# Tuning a minibinder against PriC

The target is the restart primosome assembly protein PriC from Pasteurellaceae.

Target sequence: MTNFTQSILEKCTIFAPYLTHKVQISSVLFQLSEGQVADFLQEIEKTCQLVTEQSQPLYTAFYAKRLVEQFDLLNKVVKNLQNAKNTKMPNFKSNYRFAKNLAYLPACKKREEYHKALRALNEKISWLIEQAQQSQTAELKNYFEAQIAETEYRKQKCLIAIEELSGKEN

Starting binder sequence: SEEEEKLRKELEELATDVAIFGERNEEIVENFLDVFAKYYGISPEALDYLKEKIKDPDIYKSFLRYALFGPDGVFRYFRILLRSQ

The two are predicted to dock like this:
Amino acid sequence: MTNFTQSILEKCTIFAPYLTHKVQISSVLFQLSEGQVADFLQEIEKTCQLVTEQSQPLYTAFYAKRLVEQFDLLNKVVKNLQNAKNTKMPNFKSNYRFAKNLAYLPACKKREEYHKALRALNEKISWLIEQAQQSQTAELKNYFEAQIAETEYRKQKCLIAIEELSGKEN
Amino acid sequence: SEEEEKLRKELEELATDVAIFGERNEEIVENFLDVFAKYYGISPEALDYLKEKIKDPDIYKSFLRYALFGPDGVFRYFRILLRSQ
């Protein structure tokens, strides 16, 4: 590990809040053209290894340049995500109230909490779809579509939890 | 071991509850973090640091997102936070 590659990896910690965000990067610098930020960060980590593994200065310089270019490009993409996040956005608000401690609830009460969560998630998805359709820019549309994908996944977790809980009631 | 398998199962259920309810339920998150630290062998000092970091709303939102990928997803995210210490 060189001082240079360690410095780049330390700078990559700024990507931590965005690792699961789906992005498109059309560049020869990355093998992937679409994926999560974490996937592109993994390619940067591989390039760091290549820099440290070279014994010849010419190859070291080549991979060091590639490493900087990969970081700069990913940083530019993530800054665009940050700018979209910093834009004043309408927020979905839910009126549902949830129990504070699920651990000791009877199964029937726990199921009621999951069904309540499911209703809230469905309402949020519907609202997000409307926001995405009304979006004026690609950046806003991508933001709302990412929120739809995340909320759909929470819904899937909720549906699985309801099904597993029904099996335990027997 | 059987004890480790029991703890993993409990942790997976808690991660699911965090992903579903964690935005509004701090007690669920506290329960998850206690079992999480036990399972991954996280020191009390590192756990305290992580508890302070997730008070930041942006970090908390990311933590909830990583909970969708289960305990290993959260562990991956927390390792990034610990590196930046």

All structures and binding outcomes here are computed predictions, with no experimental measurement behind them.

## Binder helices 4 and 5 at the target's Ala16 to Thr20 stretch

Candidate 1 carries Y66L and S84A. Following these mutations, the target is predicted to be bound worse than by the starting design, which remains the template, the best design so far. Binder Tyr66 rests against target Thr20, whereas the smaller leucine lies against target Ala16. Binder position 84 has no stable contact either way. Losing the aromatic ring beside Thr20 is a plausible cause, but the mutations are not tested separately.

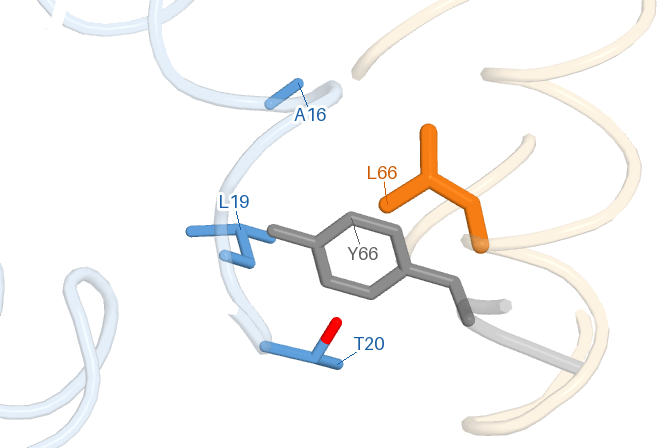
Y66L beside target Ala16, Leu19 and Thr20, with the old side chain in gray, the new one in orange and target residues in blue. The close-ups each come from a single predicted structure, whose polar contacts are dashed; the discussion ignores those that don't recur across predictions.

Candidate 2 bears Y77H, and its modelled complex is likely no different in strength from the template's. In helix 5, binder Tyr77 makes no lasting contact, while histidine reaches target Ala16 and Leu19. Binder Ile59 also meets target Pro17, and binder Arg83 pairs with target Glu45. These additions bring no evident benefit, and the template is unchanged.

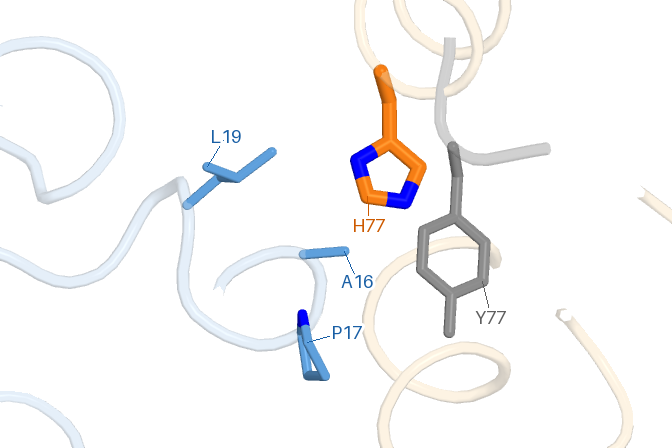
Y77H near target Ala16, Pro17 and Leu19.

Candidate 3 introduces S62E, which, per the model, probably enhances recognition of the target. Binder Ser62, in helix 4, only grazes target Pro17. Glutamate lies against target Pro17 and Thr20 and hydrogen bonds to the backbone of Leu19 and Thr20, as well as to the Thr20 side chain. A loop can leave backbone NH groups exposed, and a carboxylate with enough reach appears well suited to them. Binder Tyr77 now hydrogen bonds to the target's Ala16 backbone and touches its Leu19, while binder Arg83 pairs with target Glu45. This candidate becomes the template.

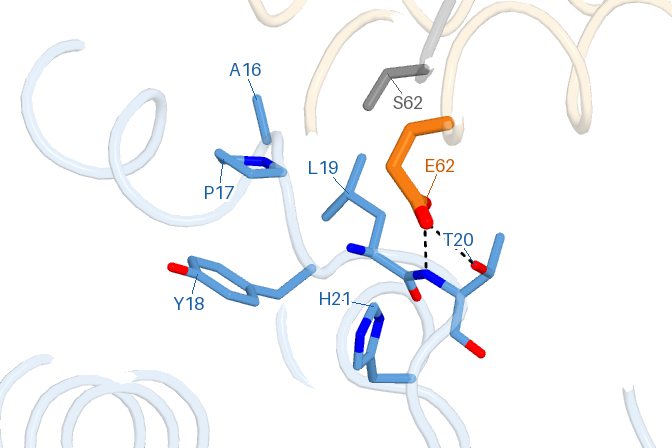
S62E beside target residues Ala16 through His21.

Candidate 4, the E27T and E62P variant, is predicted to be a worse binder than the template. Binder Thr27 still touches target Asn101 but lacks the glutamate's hydrogen bond to it and its contact with target Lys100. Binder Pro62 gives up the whole Glu62 network, and binder Tyr77 loses its bond to target Ala16. Proline has no carboxylate and can distort a helix, so it is the likelier cause, although E27T may contribute. Neither is kept.

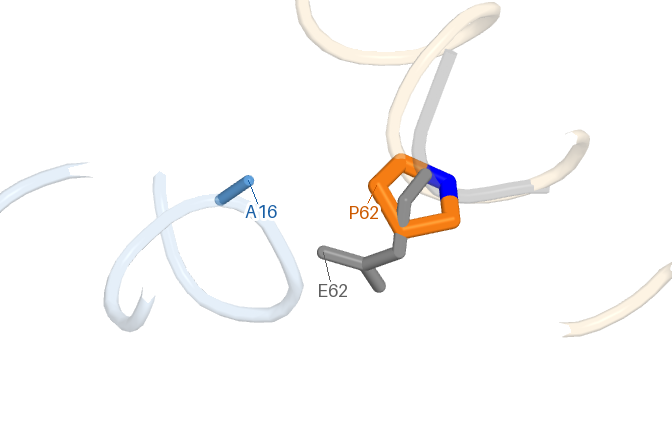
E62P near target Ala16, with the old binder laid onto the new pose.

Candidate 5 combines I28L and L81M, after which the target is expected to be bound about as well as by the template. In helix 2, binder Leu28 only brushes target Leu102, where isoleucine sits more firmly. In helix 5, binder Met81 settles against target Ala16, which leucine hardly reaches. These hydrophobic swaps may offset each other or may each matter little. The template stands.

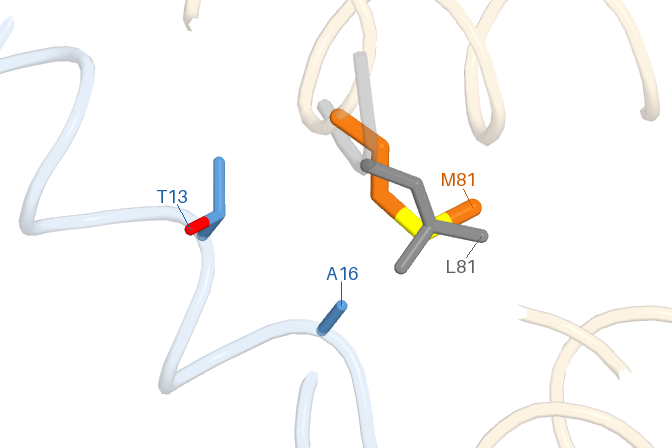
L81M beside target Thr13 and Ala16.

## Helix 4 and its neighbours, from target Lys85 to Arg154

Candidate 6 bears K61E, and its predicted complex is likely about as tight as the template's. Binder Lys61 has no regular partner, and glutamate makes only glancing contact with target Lys85. The opposite charges form no salt bridge, which may be why the reversal matters little. New hydrogen bonds from binder Ser84 to target Glu10 and Thr13 do not tip the balance, and the mutation is not retained.

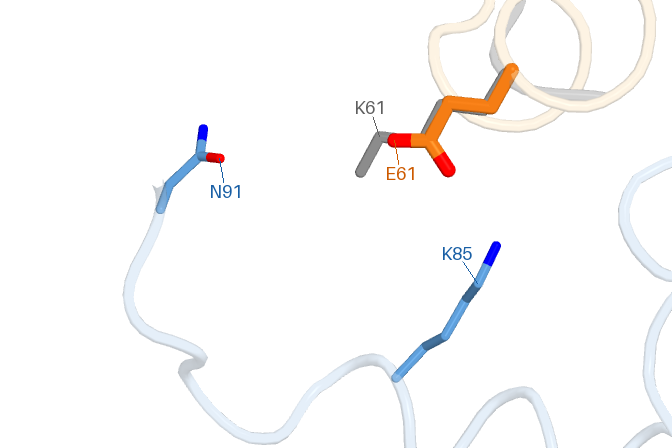
K61E with target Lys85 and Asn91.

Candidate 7 pairs D58Y with L64E, which, per the model, probably impairs recognition. Binder Asp58 forms a salt bridge with target Lys85, a residue that the uncharged tyrosine merely skims. Binder Leu64 hydrogen bonds through its backbone to target Arg154, and glutamate replaces that bond with packing and a salt bridge. The binder also shifts, and its Glu62 loses part of its hold on target Pro17 and Thr20. The new ion pair apparently cannot make up for these disturbances. Either mutation could be responsible, and both are dropped.

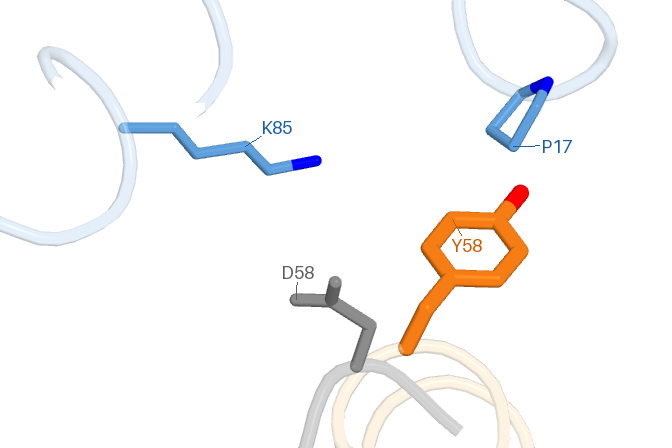
D58Y with target Pro17 and Lys85.

Candidate 8, the E62K variant, is computed to be a worse binder than the template. Binder Lys62 keeps none of the glutamate's contacts with target Pro17, Leu19 and Thr20. Hydrogen bonds from binder Arg65 and Tyr77 to this stretch also disappear, as does the bridge from binder Asp58 to target Lys85. Lysine is long but donates hydrogen bonds, which suggests that this loop needs an acceptor as well as reach. Glu62 stays.

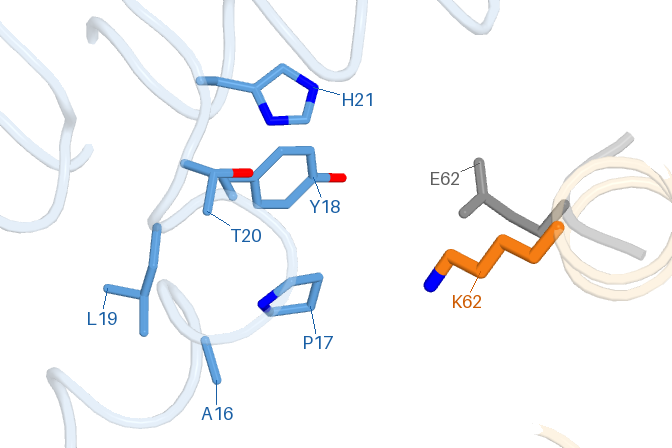
E62K beside target residues Ala16 through His21.

Candidate 9 carries L68E, following which the target is predicted to be bound far worse than by the template. Binder Leu68 nestles against target Tyr153 and Arg154. Glutamate keeps the Tyr153 contact and a backbone hydrogen bond to target Lys157, but trades packing against Arg154 for a salt bridge. Farther away, binder Glu13, Asn25 and Glu27 lose polar contacts. Despite its positive charges, this patch seems to prefer a nonpolar group over the tyrosine ring and the arginine's aliphatic stem. Leu68 is retained.

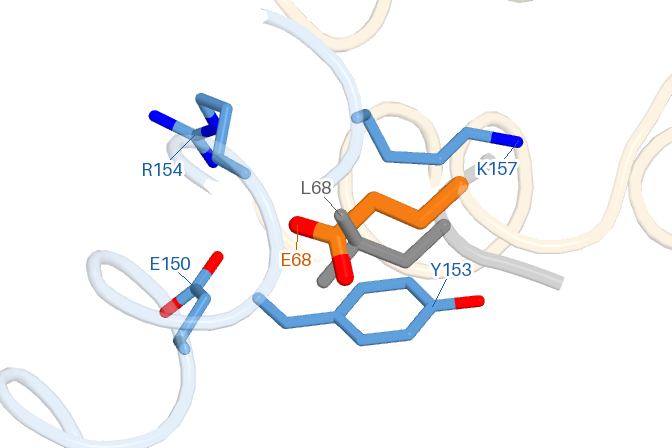
L68E among target Glu150, Tyr153, Arg154 and Lys157.

Candidate 10 bears I20R and E62L, and its modelled complex is likely far looser than the template's. In the template, binder Ile20 of helix 1 fits against target Tyr114, Lys157 and Cys158, while binder Glu62 holds the target's Thr20 loop. The variant cannot be placed reliably, so its contacts are unknown. Forcing a bulky charge into a packed site and removing a hydrogen bond acceptor could both be costly. Neither mutation is carried forward.

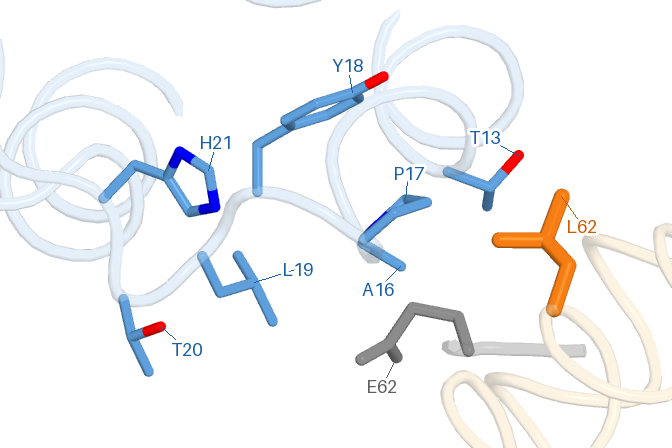
E62L with target Thr13 and Ala16 through His21.

Candidate 11 introduces Y77F, which the model suggests probably impairs recognition. Binder Phe77 still lies against target Ala16 and Leu19, but without the hydroxyl it cannot hydrogen bond to the Ala16 backbone. That bond is the likely difference, and a new one between binder Arg65 and target His21 does not compensate. The neutral result for Y77H fits this reading, since the template then had no such bond to lose. Tyr77 stays.

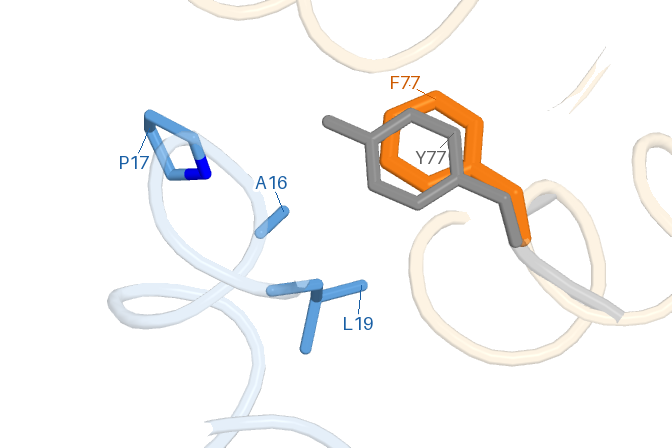
Y77F near target Ala16, Pro17 and Leu19.

## Binder helices 1 and 2 at the target's Leu102 region

Candidate 12, the E23D and I28M variant, is predicted to be about as good a binder as the template. Shortening binder Glu23, a loop residue, removes its salt bridge with target Lys124. Binder Met28 only skirts target Lys100 and Leu102, giving up isoleucine's closer fit against Leu102. Neither original contact appears essential, and the template is unchanged.

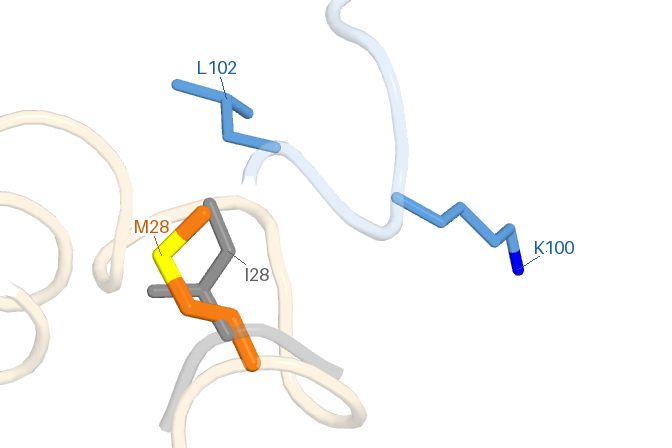
I28M beside target Lys100 and Leu102.

Candidate 13 carries D17L, after which the target is expected to be bound about as well as by the template. Binder Asp17, in helix 1, hydrogen bonds to target Tyr114. Leucine instead makes nonpolar contact with target Leu102, Ala103 and Tyr114. Nearby, binder Glu13 switches from target Lys168 to Lys110, and binder Glu27 loses its hydrogen bond to target Asn101. The added packing may roughly repay the lost polar bonds. The mutation is not adopted.

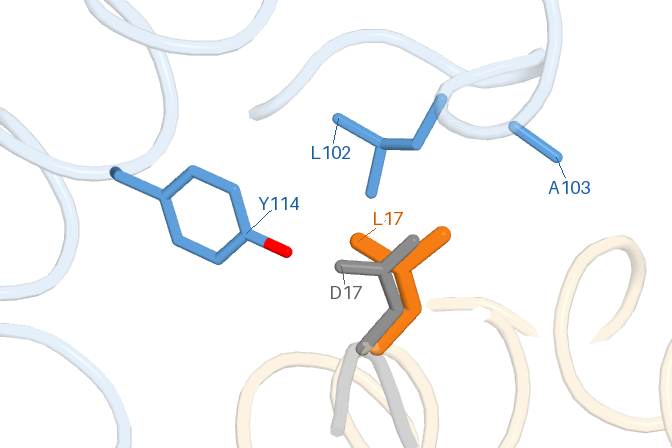
D17L among target Leu102, Ala103 and Tyr114.

Candidate 14 bears N31E and F69E, and its computed complex is likely tighter than the template's. Binder Asn31, in helix 2, scarcely reaches target Asn101, whereas the longer glutamate hydrogen bonds to target Tyr104. Binder Phe69 has only a marginal contact with target Tyr153, and its replacement has no stable partner, though the backbone of binder Leu68 gains a hydrogen bond to Tyr153. Either new bond could outweigh the loss of binder Glu27's contacts with Asn101, so the credit cannot be assigned. Both mutations enter the template.

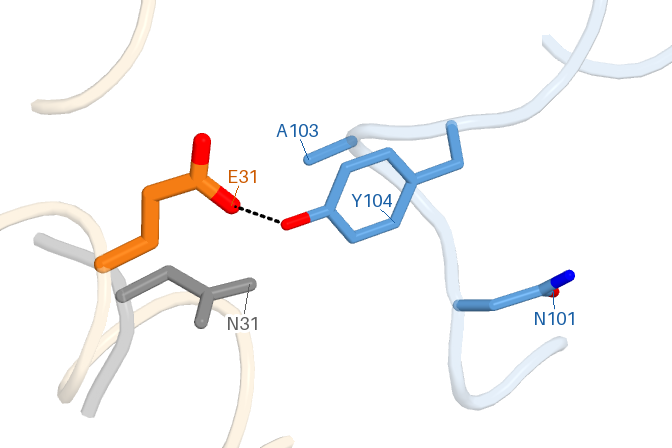
N31E with target Asn101, Ala103 and Tyr104.

Candidate 15 introduces D17M, which, per the model, probably enhances recognition. In this template, binder Asp17 touches target Leu102, pairs with Lys110 and hydrogen bonds to Tyr114. Methionine gives up the polar bonds and lies across target Leu102, Ala103 and Lys110. Binder Glu13 takes over the Lys110 salt bridge, and binder Thr16 meets Tyr114. A flexible, unbranched chain may fit here better than leucine, although the two are tried on different templates. Met17 is carried forward.

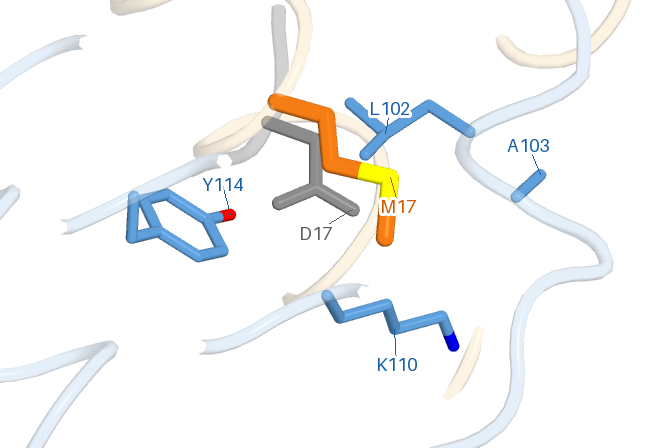
D17M among target Leu102, Ala103, Lys110 and Tyr114.

Candidate 16, the I28V and A46G variant, is predicted to bind about as well as the template. Binder Ile28 now rests on target Ala103, and the smaller valine just brushes target Leu102. Binder position 46, in helix 3, has no consistent target contact as either residue. Position 28 again seems tolerant of hydrophobic swaps, and the template stands.

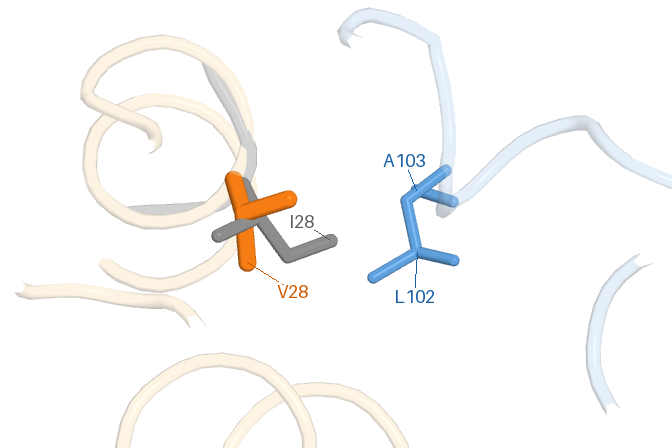
I28V beside target Leu102 and Ala103.

## The target's helical surfaces at Tyr114 and Glu45

Candidate 17 carries I20N, following which the target is predicted to be bound far worse than by the template. Binder Ile20 spans target Tyr114, Arg154 and Cys158, while asparagine retains only Tyr114. Binder helix 4 also loses contacts, including the Leu68 backbone bond to target Lys157. A polar amide is costly to bury, so this site appears to need a hydrophobic side chain, consistent with the candidate containing I20R. Ile20 is kept.

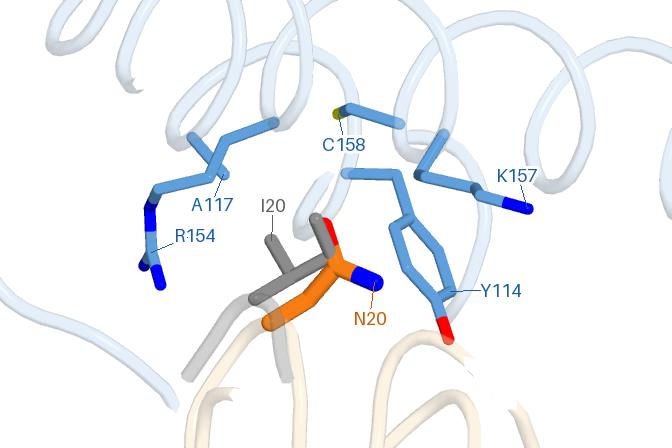
I20N among target Tyr114, Ala117, Arg154, Lys157 and Cys158.

Candidate 18 bears R83K, and its modelled complex is likely looser than the template's. Binder Arg83, in helix 5, both pairs with target Glu45 and leans on target Leu9. Lysine preserves only the salt bridge, and neighbouring binder Ser84 loses its hydrogen bond to the target's Glu10 backbone. Charge alone seems insufficient, perhaps because arginine's broad guanidinium group also supplies a packing surface. Arg83 stays.

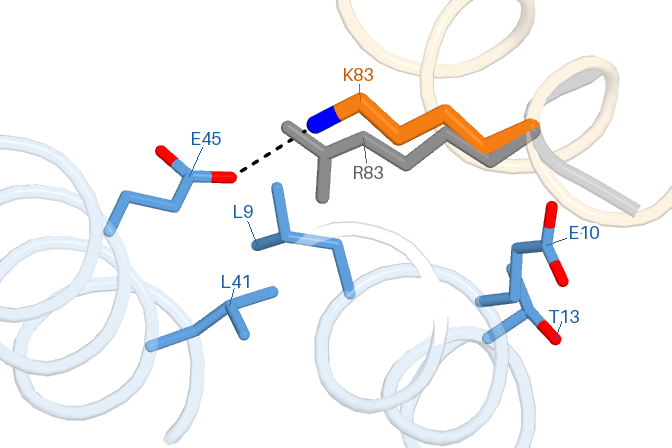
R83K with target Leu9, Glu10, Thr13, Leu41 and Glu45.

## The whole interface

The best design is candidate 15, which carries D17M, N31E, S62E and F69E. It is predicted to bind far better than the starting design, and its interface is modelled with confidence.

Final binder sequence: SEEEEKLRKELEELATMVAIFGERNEEIVEEFLDVFAKYYGISPEALDYLKEKIKDPDIYKEFLRYALEGPDGVFRYFRILLRSQ

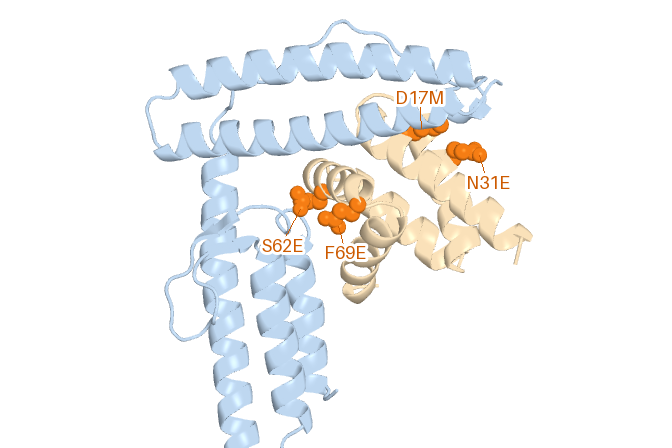
The final complex, with the target in pale blue, the binder in pale orange and side chains that differ from the start as orange spheres.

The predictions favor hydrophobic binder residues against the target's Tyr114, Tyr153, Arg154 and Cys158. Binder Ile20 and Leu68 fill this role, and the polar replacements tried are very costly, even when one forms a salt bridge. Binder Phe21 covers the adjoining target surface around Phe98 and Ala117, though it is never varied. Methionine at binder position 17 extends the nonpolar contact over target Leu102 and Ala103.

Along the target's Ala16 to Thr20 stretch, the predictions favor well-placed hydrogen bonds: a glutamate at binder position 62 to accept them from the loop, and a tyrosine hydroxyl at position 77. Binder position 83 does better with arginine than lysine. Glutamates at binder positions 31 and 69 are favored as a pair, while the case for keeping binder Asp58 and Tyr66 rests on double mutations. Binder position 28 tolerates each hydrophobic residue tried.

The changes to avoid, by these predictions, are polar or charged side chains at binder positions 20 and 68, removal of the carboxylate at 62 or the hydroxyl at 77, and giving up snug packing merely to complement a nearby charge.